Nanobody designs against a bacterial RNA polymerase sigma factor 70 region 4 type 2 domain-containing protein

Target sequence: MLARVRRVIEEELTDRQRQALVLLGLQDMPMEDAARKLKTNRNALYKLLHDARLRLRTRLALEDISPHEVLAMFEQK

Starting nanobody, numbered sequentially along the chain: QVQLQESGGGLVQAGGSLRLSCAASGRTSSINEMGWFRQAPGKEREFVAAVEWSSGNTYNADSVKGRFTISRDNAKNTVSLQMNSLKPEDTAVYYCAANSGGLGYIFGDEYWGQGTQVTVSS

Predicted structure:
């Protein structure tokens, strides 16, 4: 499962979307701090994440992977 | 299984004030961010303000800084948006939203209210 999820992320997300995923999801950076680090604003970052969410959900569904399975994979750090 | 209920919208003259409220119910323990977005006719939905539960920090879009204040009732899962010095450009449907933050921005559930209309006449 992890290798398939990594492939989906690499194939579907832009470089900026992957950076946002790392900052917000893996590093638990607050949204405002992540926006500043990405040299953007909160509104633009929400839009970036919304697009990423739609792309990933569609592609993960084709792999028969639910977003909740991905969350469960990362709940323990 | 989180429900969001907005209240407080309406019609107001330019320069006036309104206070929006949003109450969360259901399985609210996963919420870490709650806030407001708005959508004017023919435009994309845009961020207005948010509060982060874990830190208590609040954030405002540049277009509303100094005019809108978001606040949280710590005893309740409720946020309020005090809107002062309203302009016709603030006319929109205002949506309450909630999420768990972190990976939840992409992989978690996103909760939205049905929206409340705010109309600012000149």
């Amino acid at each position: 499962m992890l290798a398939r999820v990594r492939r989906v992320i690499e194939e579907e997300l832009t470089d900026r979307q992957r950076q946002a995923l790392v900052l917000l999801g893996l590093q638990d950076m607050p949204m405002e701090d992540a926006a500043r680090k990405l040299k953007t604003n909160r509104n633009a970052l929400y839009k970036l994440l919304h697009d990423a969410r739609l792309r990933l959900r569609t592609r993960l569904a084709l792999e028969d992977i639910s977003p909740h399975e991905v969350l469960a994979m990362f709940e323990q750090k | 299984q989180v429900q969001l209920q907005e209240s407080g919208g309406g019609l107001v003259q330019a320069g006036g004030s309104l206070r929006l409220s949003c109450a969360a119910s259901g399985r609210t323990s996963s919420i870490n961010e709650m806030g407001w977005f708005r959508q004017a006719p023919g435009k994309e939905r845009e961020f207005v303000a948010a509060v982060e539960w874990s830190s208590g920090n609040t954030y405002n879009a540049d277009s509303v800084k100094g005019r809108f204040t978001i606040s949280r009732d710590n005893a309740k899962n409720t946020v309020s948006l005090q809107m002062n010095s309203l302009k016709p450009e603030d006319t929109a449907v205002y949506y309450c939203a909630a999420n768990s933050g972190g990976l939840g921005y992409i992989f978690g559930d996103e909760y939205w209210g049905q929206g409340t209309q705010v109309t600012v006449s000149s």

All structures and outcomes here are computed rather than measured, and real binding may differ.

1. With F to W at position 107, the binder was predicted to hold the target far less firmly than the starting design did. In CDR3, F107 had rested against the target's L56, L60, P67, V70 and L71. The tryptophan design could not be placed reliably, which suggests that this hydrophobic pocket suited a phenyl ring but could not accommodate the larger indole.

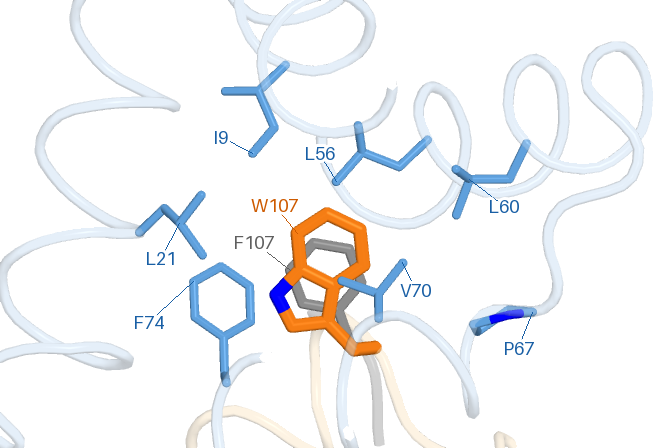
F to W at position 107 among the target's L56, L60, P67 and V70, with the old side chain gray, the new one orange and target residues blue. The close-ups each come from a single predicted structure, whose polar contacts are dashed; the text follows the consensus of the predictions, so the two can differ.

2. When E to D at position 33 and A to Y at position 50 went in together, the starting design remained the better predicted binder. In CDR1, E33 had formed a salt bridge with the target's R42 and a hydrogen bond to its Y46, whereas the shorter aspartate only grazed R42. The new CDR2 tyrosine lay against R42 and hydrogen-bonded to it, but these gains apparently did not cover the losses.

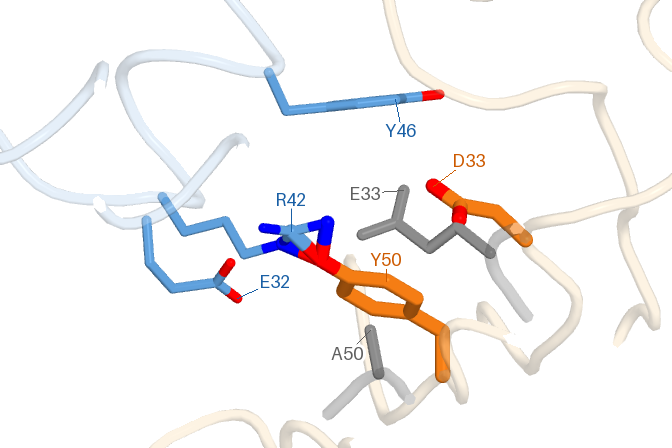
E to D at position 33 and A to Y at position 50, with the target's E32, R42 and Y46.

3. For G to V at position 102 with F to I at position 107, predicted affinity was far lower than for the starting design. No dependable complex emerged. G102 in CDR3 had brushed the target's L24 and G25, so valine may have crowded the loop, while isoleucine may have filled the F107 pocket poorly.

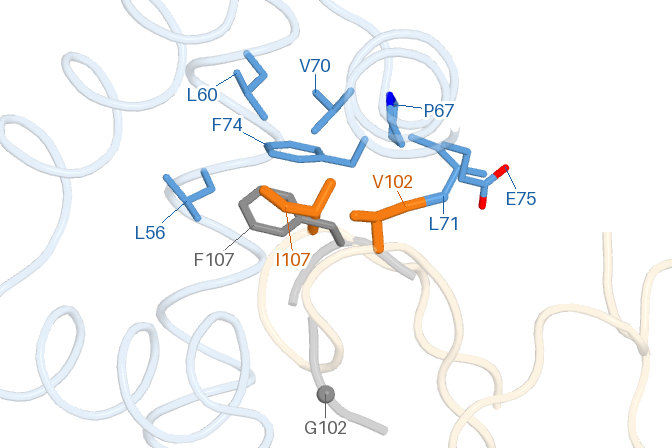
G to V at position 102 and F to I at position 107, with the target's L56, L60, V70, L71 and F74.

4. Compared with the starting design, N to D at position 99 ranked about equally for predicted binding. This CDR3 residue went from having no consistent contact to forming a salt bridge with the target's R53, while the binder's F107 lost touch with the target's P67. The extra charge pair brought no clear benefit, and the substitution was not kept.

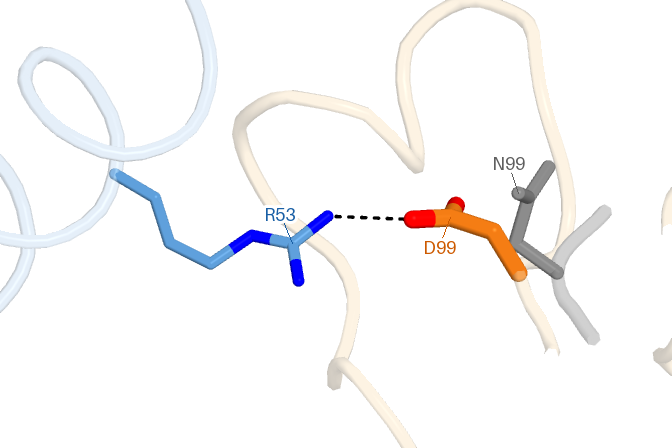
N to D at position 99, with the target's R53.

5. With N to Y at position 32 and A to D at position 50, the binder was predicted to grip the target more firmly, and this became the best design so far. Where alanine had hardly reached the target's R42, D50 made a salt bridge to it and a hydrogen bond to the target's Y46. Y32 in CDR1, previously out of steady contact, just skimmed the target's P30. The contacts pointed to the aspartate, although this design could not separate the two substitutions.

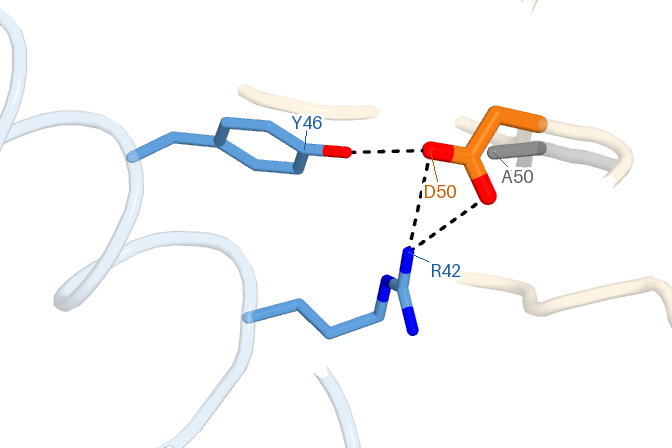
A to D at position 50, with the target's R42 and Y46.

6. Once L to M at position 103 and Y to R at position 105 were introduced, the best design so far was by a wide margin the better predicted binder. In CDR3, L103 had contacted the target's G25 and F74. Y105 had lain against the target's L24, M31 and L49, with a backbone hydrogen bond to R53. The new complex was too uncertain to read, but a charged arginine seemed a poor match for that nonpolar surface.

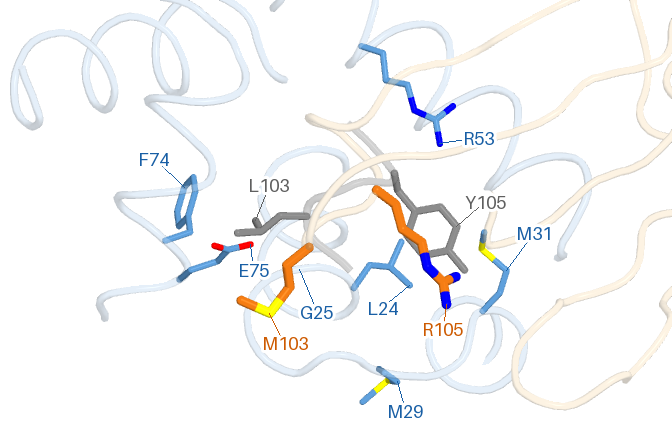
L to M at position 103 and Y to R at position 105, with the target's L24, G25, M31, R53 and F74.

7. For G to A at position 102 with G to K at position 104, computed affinity was far below that of the best design so far, and no reliable binding mode was found. G102 had sat close to the target's L24, G25 and D28, and the backbone of G104 had hydrogen-bonded to the target's R53. Glycine permits tight approaches and unusual backbone angles, and this stretch of CDR3 may have needed either.

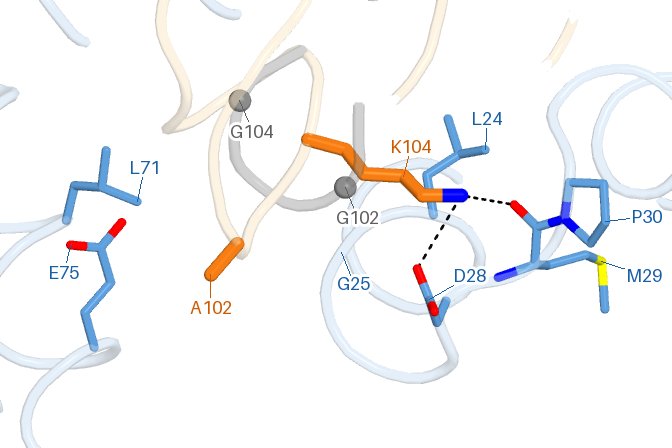
G to A at position 102 and G to K at position 104, with the target's L24, G25 and D28.

8. Set against the best design so far, E to Q at position 110 ranked far lower for predicted binding. The CDR3 glutamine still lay against the target's R53 but could not keep the salt bridge. The backbone hydrogen bond to R53 also moved from the binder's G104 to its I106. Since the two side chains are nearly the same shape, the missing charge was the likely cause.

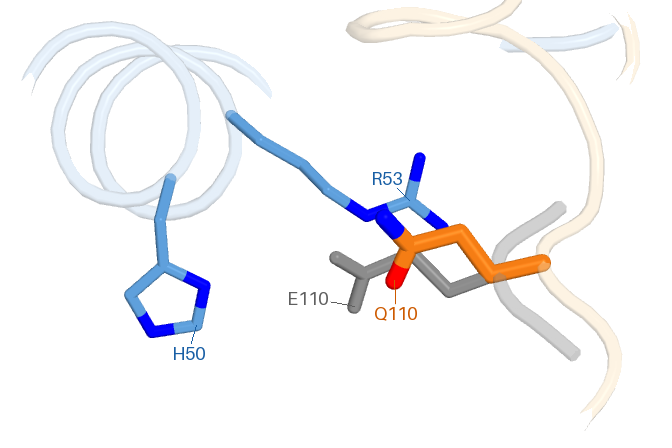
E to Q at position 110, with the target's H50 and R53.

9. With G to S at position 108 and D to R at position 109, the binder was expected to hold the target much less firmly than the best design so far. The backbone of G108 had hydrogen-bonded to the target's R53 and R57, and D109 to its H68. Their replacements gave no trustworthy complex. Putting an arginine into CDR3 near those target arginines may have caused repulsion, though the serine could also have contributed.

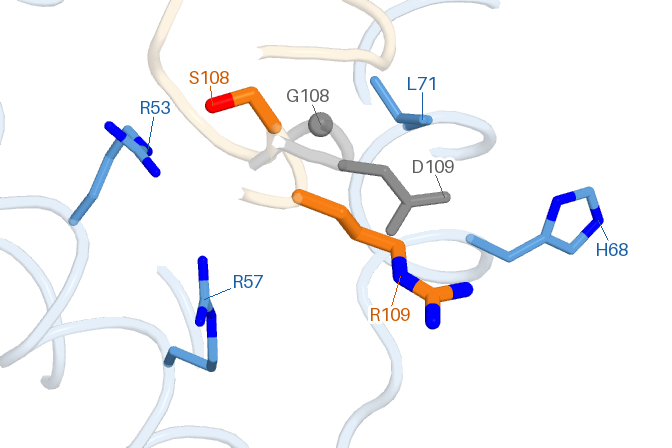
G to S at position 108 and D to R at position 109, with the target's R53, R57 and H68.

10. When E to Q at position 33 went in, the resulting design outperformed the best design so far in predicted binding and replaced it. Yet the salt bridge to the target's R42 and the hydrogen bond to its Y46 gave way to light touches on M31, R42 and Y46, so the contacts alone did not explain the gain. With the binder's D50 already paired with R42, a second acid nearby may have been redundant or repulsive.

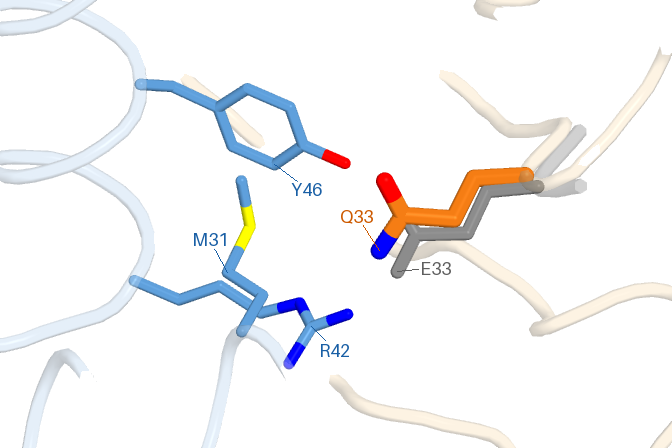
E to Q at position 33, with the target's M31, R42 and Y46.

11. For N to D at position 99 with G to R at position 102, predicted affinity was far lower than for the best design so far. N99 had only grazed the target's Y46, and G102 its L24, G25 and D28. The new design had no well-defined placement. Because D99 had been neutral in an earlier background, suspicion fell on the bulky arginine in a glycine's place.

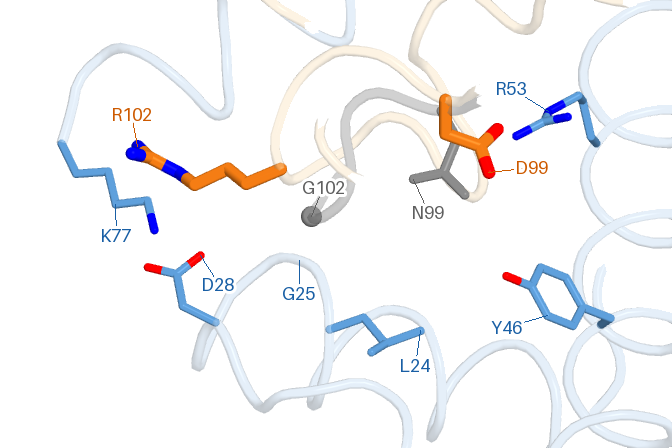
N to D at position 99 and G to R at position 102, with the target's L24, G25, D28, Y46 and R53.

12. Benchmarked against the best design so far, Y to S at position 59 ranked much lower for predicted binding. The CDR2 tyrosine had lain against the target's E32 and R42, while serine offered only a hydrogen bond to R42. Contacts from the binder's F47 to the target's N43, and from its I106 to the target's A52, also disappeared. The broad ring evidently mattered more than a small polar contact.

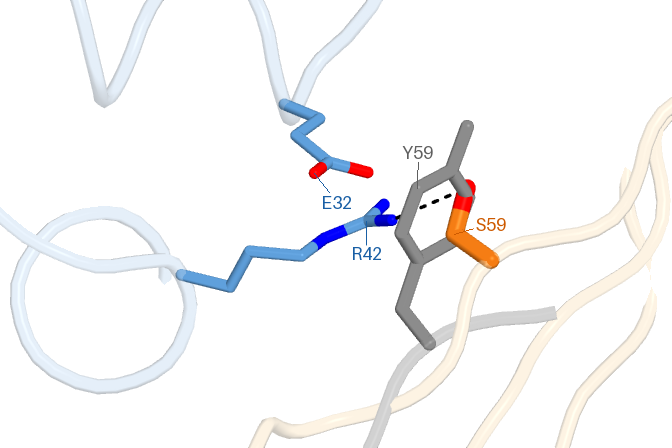
Y to S at position 59, with the target's E32 and R42.

13. With F to Y at position 107 and D to N at position 109, the binder was predicted to hold on far less firmly than the best design so far, and its position became uncertain. F107 had filled its hydrophobic pocket and made a backbone hydrogen bond to the target's R57, while D109 had lightly touched the target's R53 and H68. Burying a hydroxyl or removing a charge near the arginines could each have been costly.

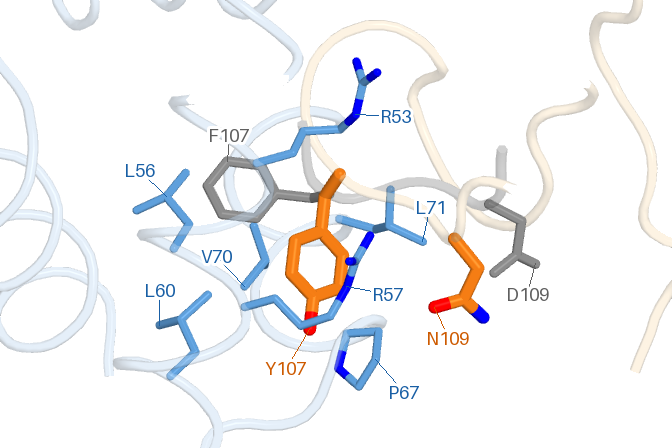
F to Y at position 107 and D to N at position 109, with the target's R53, L56, R57, L60, V70 and L71.

14. Once I to V at position 106 and G to D at position 108 were introduced, the best design so far was surpassed in predicted binding, and both were carried forward. I106 had contacted the target's L21, L49 and A52, whereas valine met L56. D108 kept the backbone hydrogen bond to the target's R53, lost the one to R57 and leaned on L71. The binder's F107 now reached the target's I9, and D109 formed salt bridges with R53 and R57, although Y105 lost its backbone bond to R53. CDR3 seemed to have reseated, with neither substitution clearly responsible.

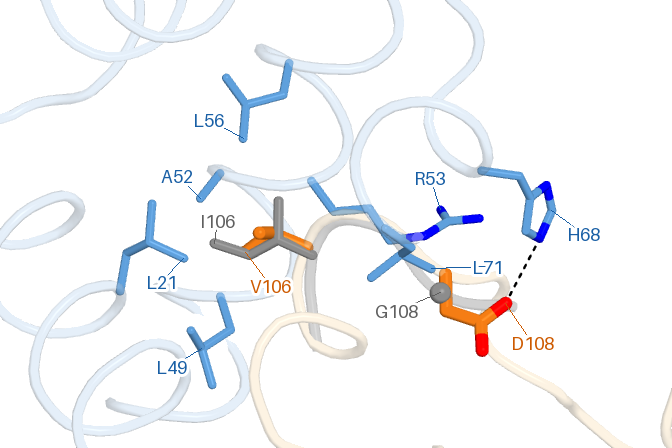
I to V at position 106 and G to D at position 108, with the target's L21, L49, A52, R53, L56 and L71.

15. For D to A at position 50 with V to I at position 106, computed affinity was far below that of the best design so far. Both restored starting residues, and no convincing complex resulted. Alanine could not supply D50's bonds to the target's R42 and Y46, and isoleucine added bulk where V106 had met the target's L56.

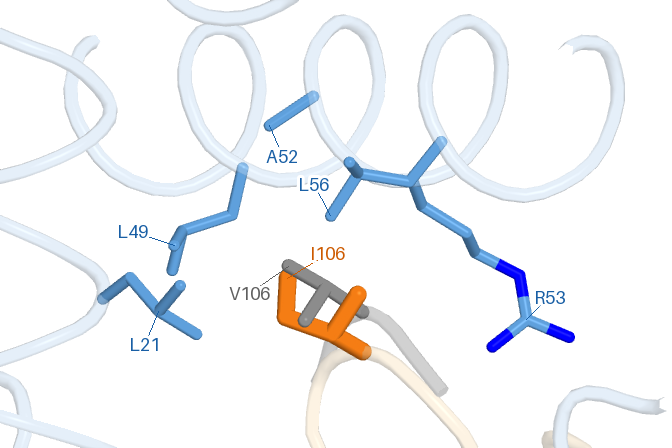
V to I at position 106, with the target's L21, L49, A52 and L56.

16. Compared with the best design so far, D to A at position 50 alone ranked far lower for predicted binding, again without a reliable complex. Losing the aspartate was therefore enough to account for the previous result. The starting design had tolerated alanine, but it had E33 to pair with the target's R42. With Q33 in place, D50 had probably become that arginine's essential partner.

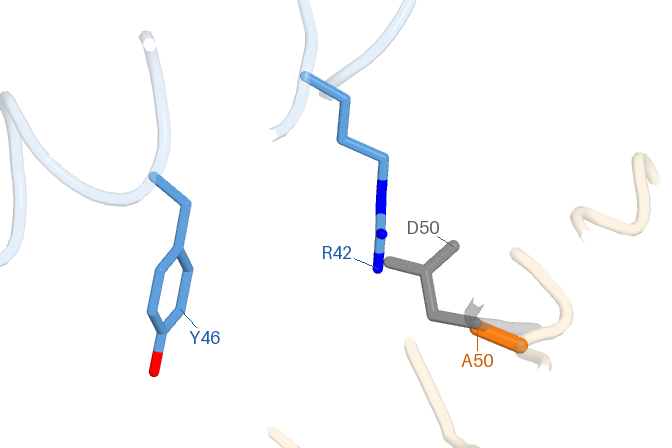
D to A at position 50, with the target's R42 and Y46.

17. With Y to M at position 59 and F to I at position 107, the binder was predicted to hold the target far less firmly than the best design so far. Y59 had covered the target's E32 and R42, and F107 its pocket from I9 to L71. The modelled complex was unreliable, perhaps because neither aliphatic side chain could stand in for a flat ring.

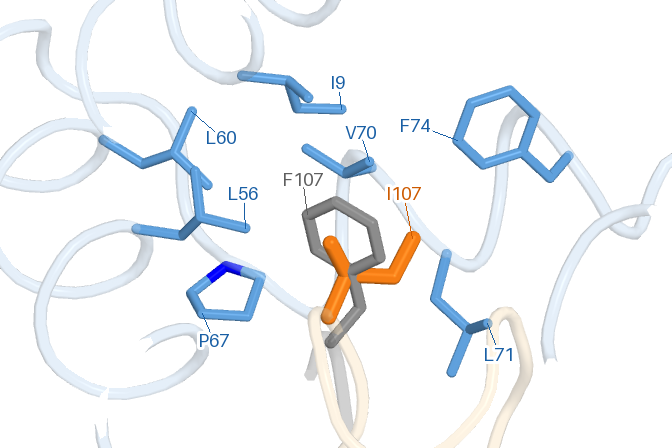
F to I at position 107, with the target's I9, L56, L60, P67, V70 and L71.

The best overall was design 14, which carried Y32, Q33, D50, V106 and D108. It was predicted to bind far better than the start, with a confidently modelled interface.

Final sequence: QVQLQESGGGLVQAGGSLRLSCAASGRTSSIYQMGWFRQAPGKEREFVADVEWSSGNTYNADSVKGRFTISRDNAKNTVSLQMNSLKPEDTAVYYCAANSGGLGYVFDDEYWGQGTQVTVSS

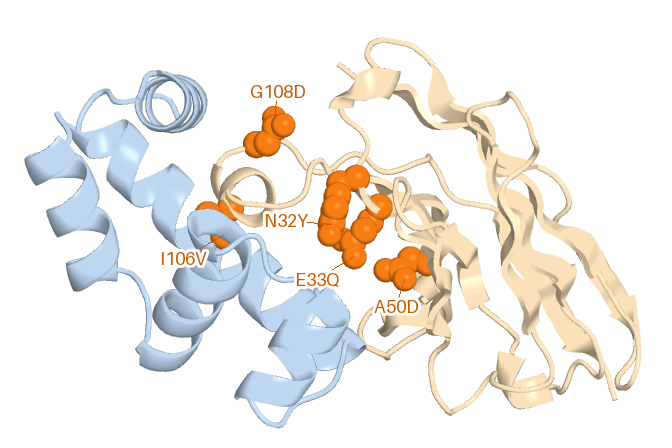
The final complex, with the target pale blue, the binder pale orange and side chains that differ from the start shown as orange spheres.

Against the target's hydrophobic helical surface, the predictions favored a nonpolar stretch of CDR3. The binder's F107 filled the pocket formed by I9, L56, L60, P67, V70 and L71, supported by L103, Y105 and V106. Beside it, they favored acidic residues, with the binder's D109 paired to the target's R53 and R57, and E110 against its H50 and R53.

Around the target's R42 and Y46, the predictions favored an aspartate at binder position 50, a tyrosine at 59 and, given that aspartate, a neutral glutamine at 33, which hydrogen-bonded to Y46 in the final model. The framework residues F37 and F47 also lay against Y46, and E44 paired with the target's K47, though none of these was varied.

The predictions argued against enlarging F107, trading Y59 for a small residue, or removing the charge at 50 or 110. Every design that replaced F107 or G102, or put a basic residue into CDR3, also fared badly, although most of that evidence came from paired substitutions.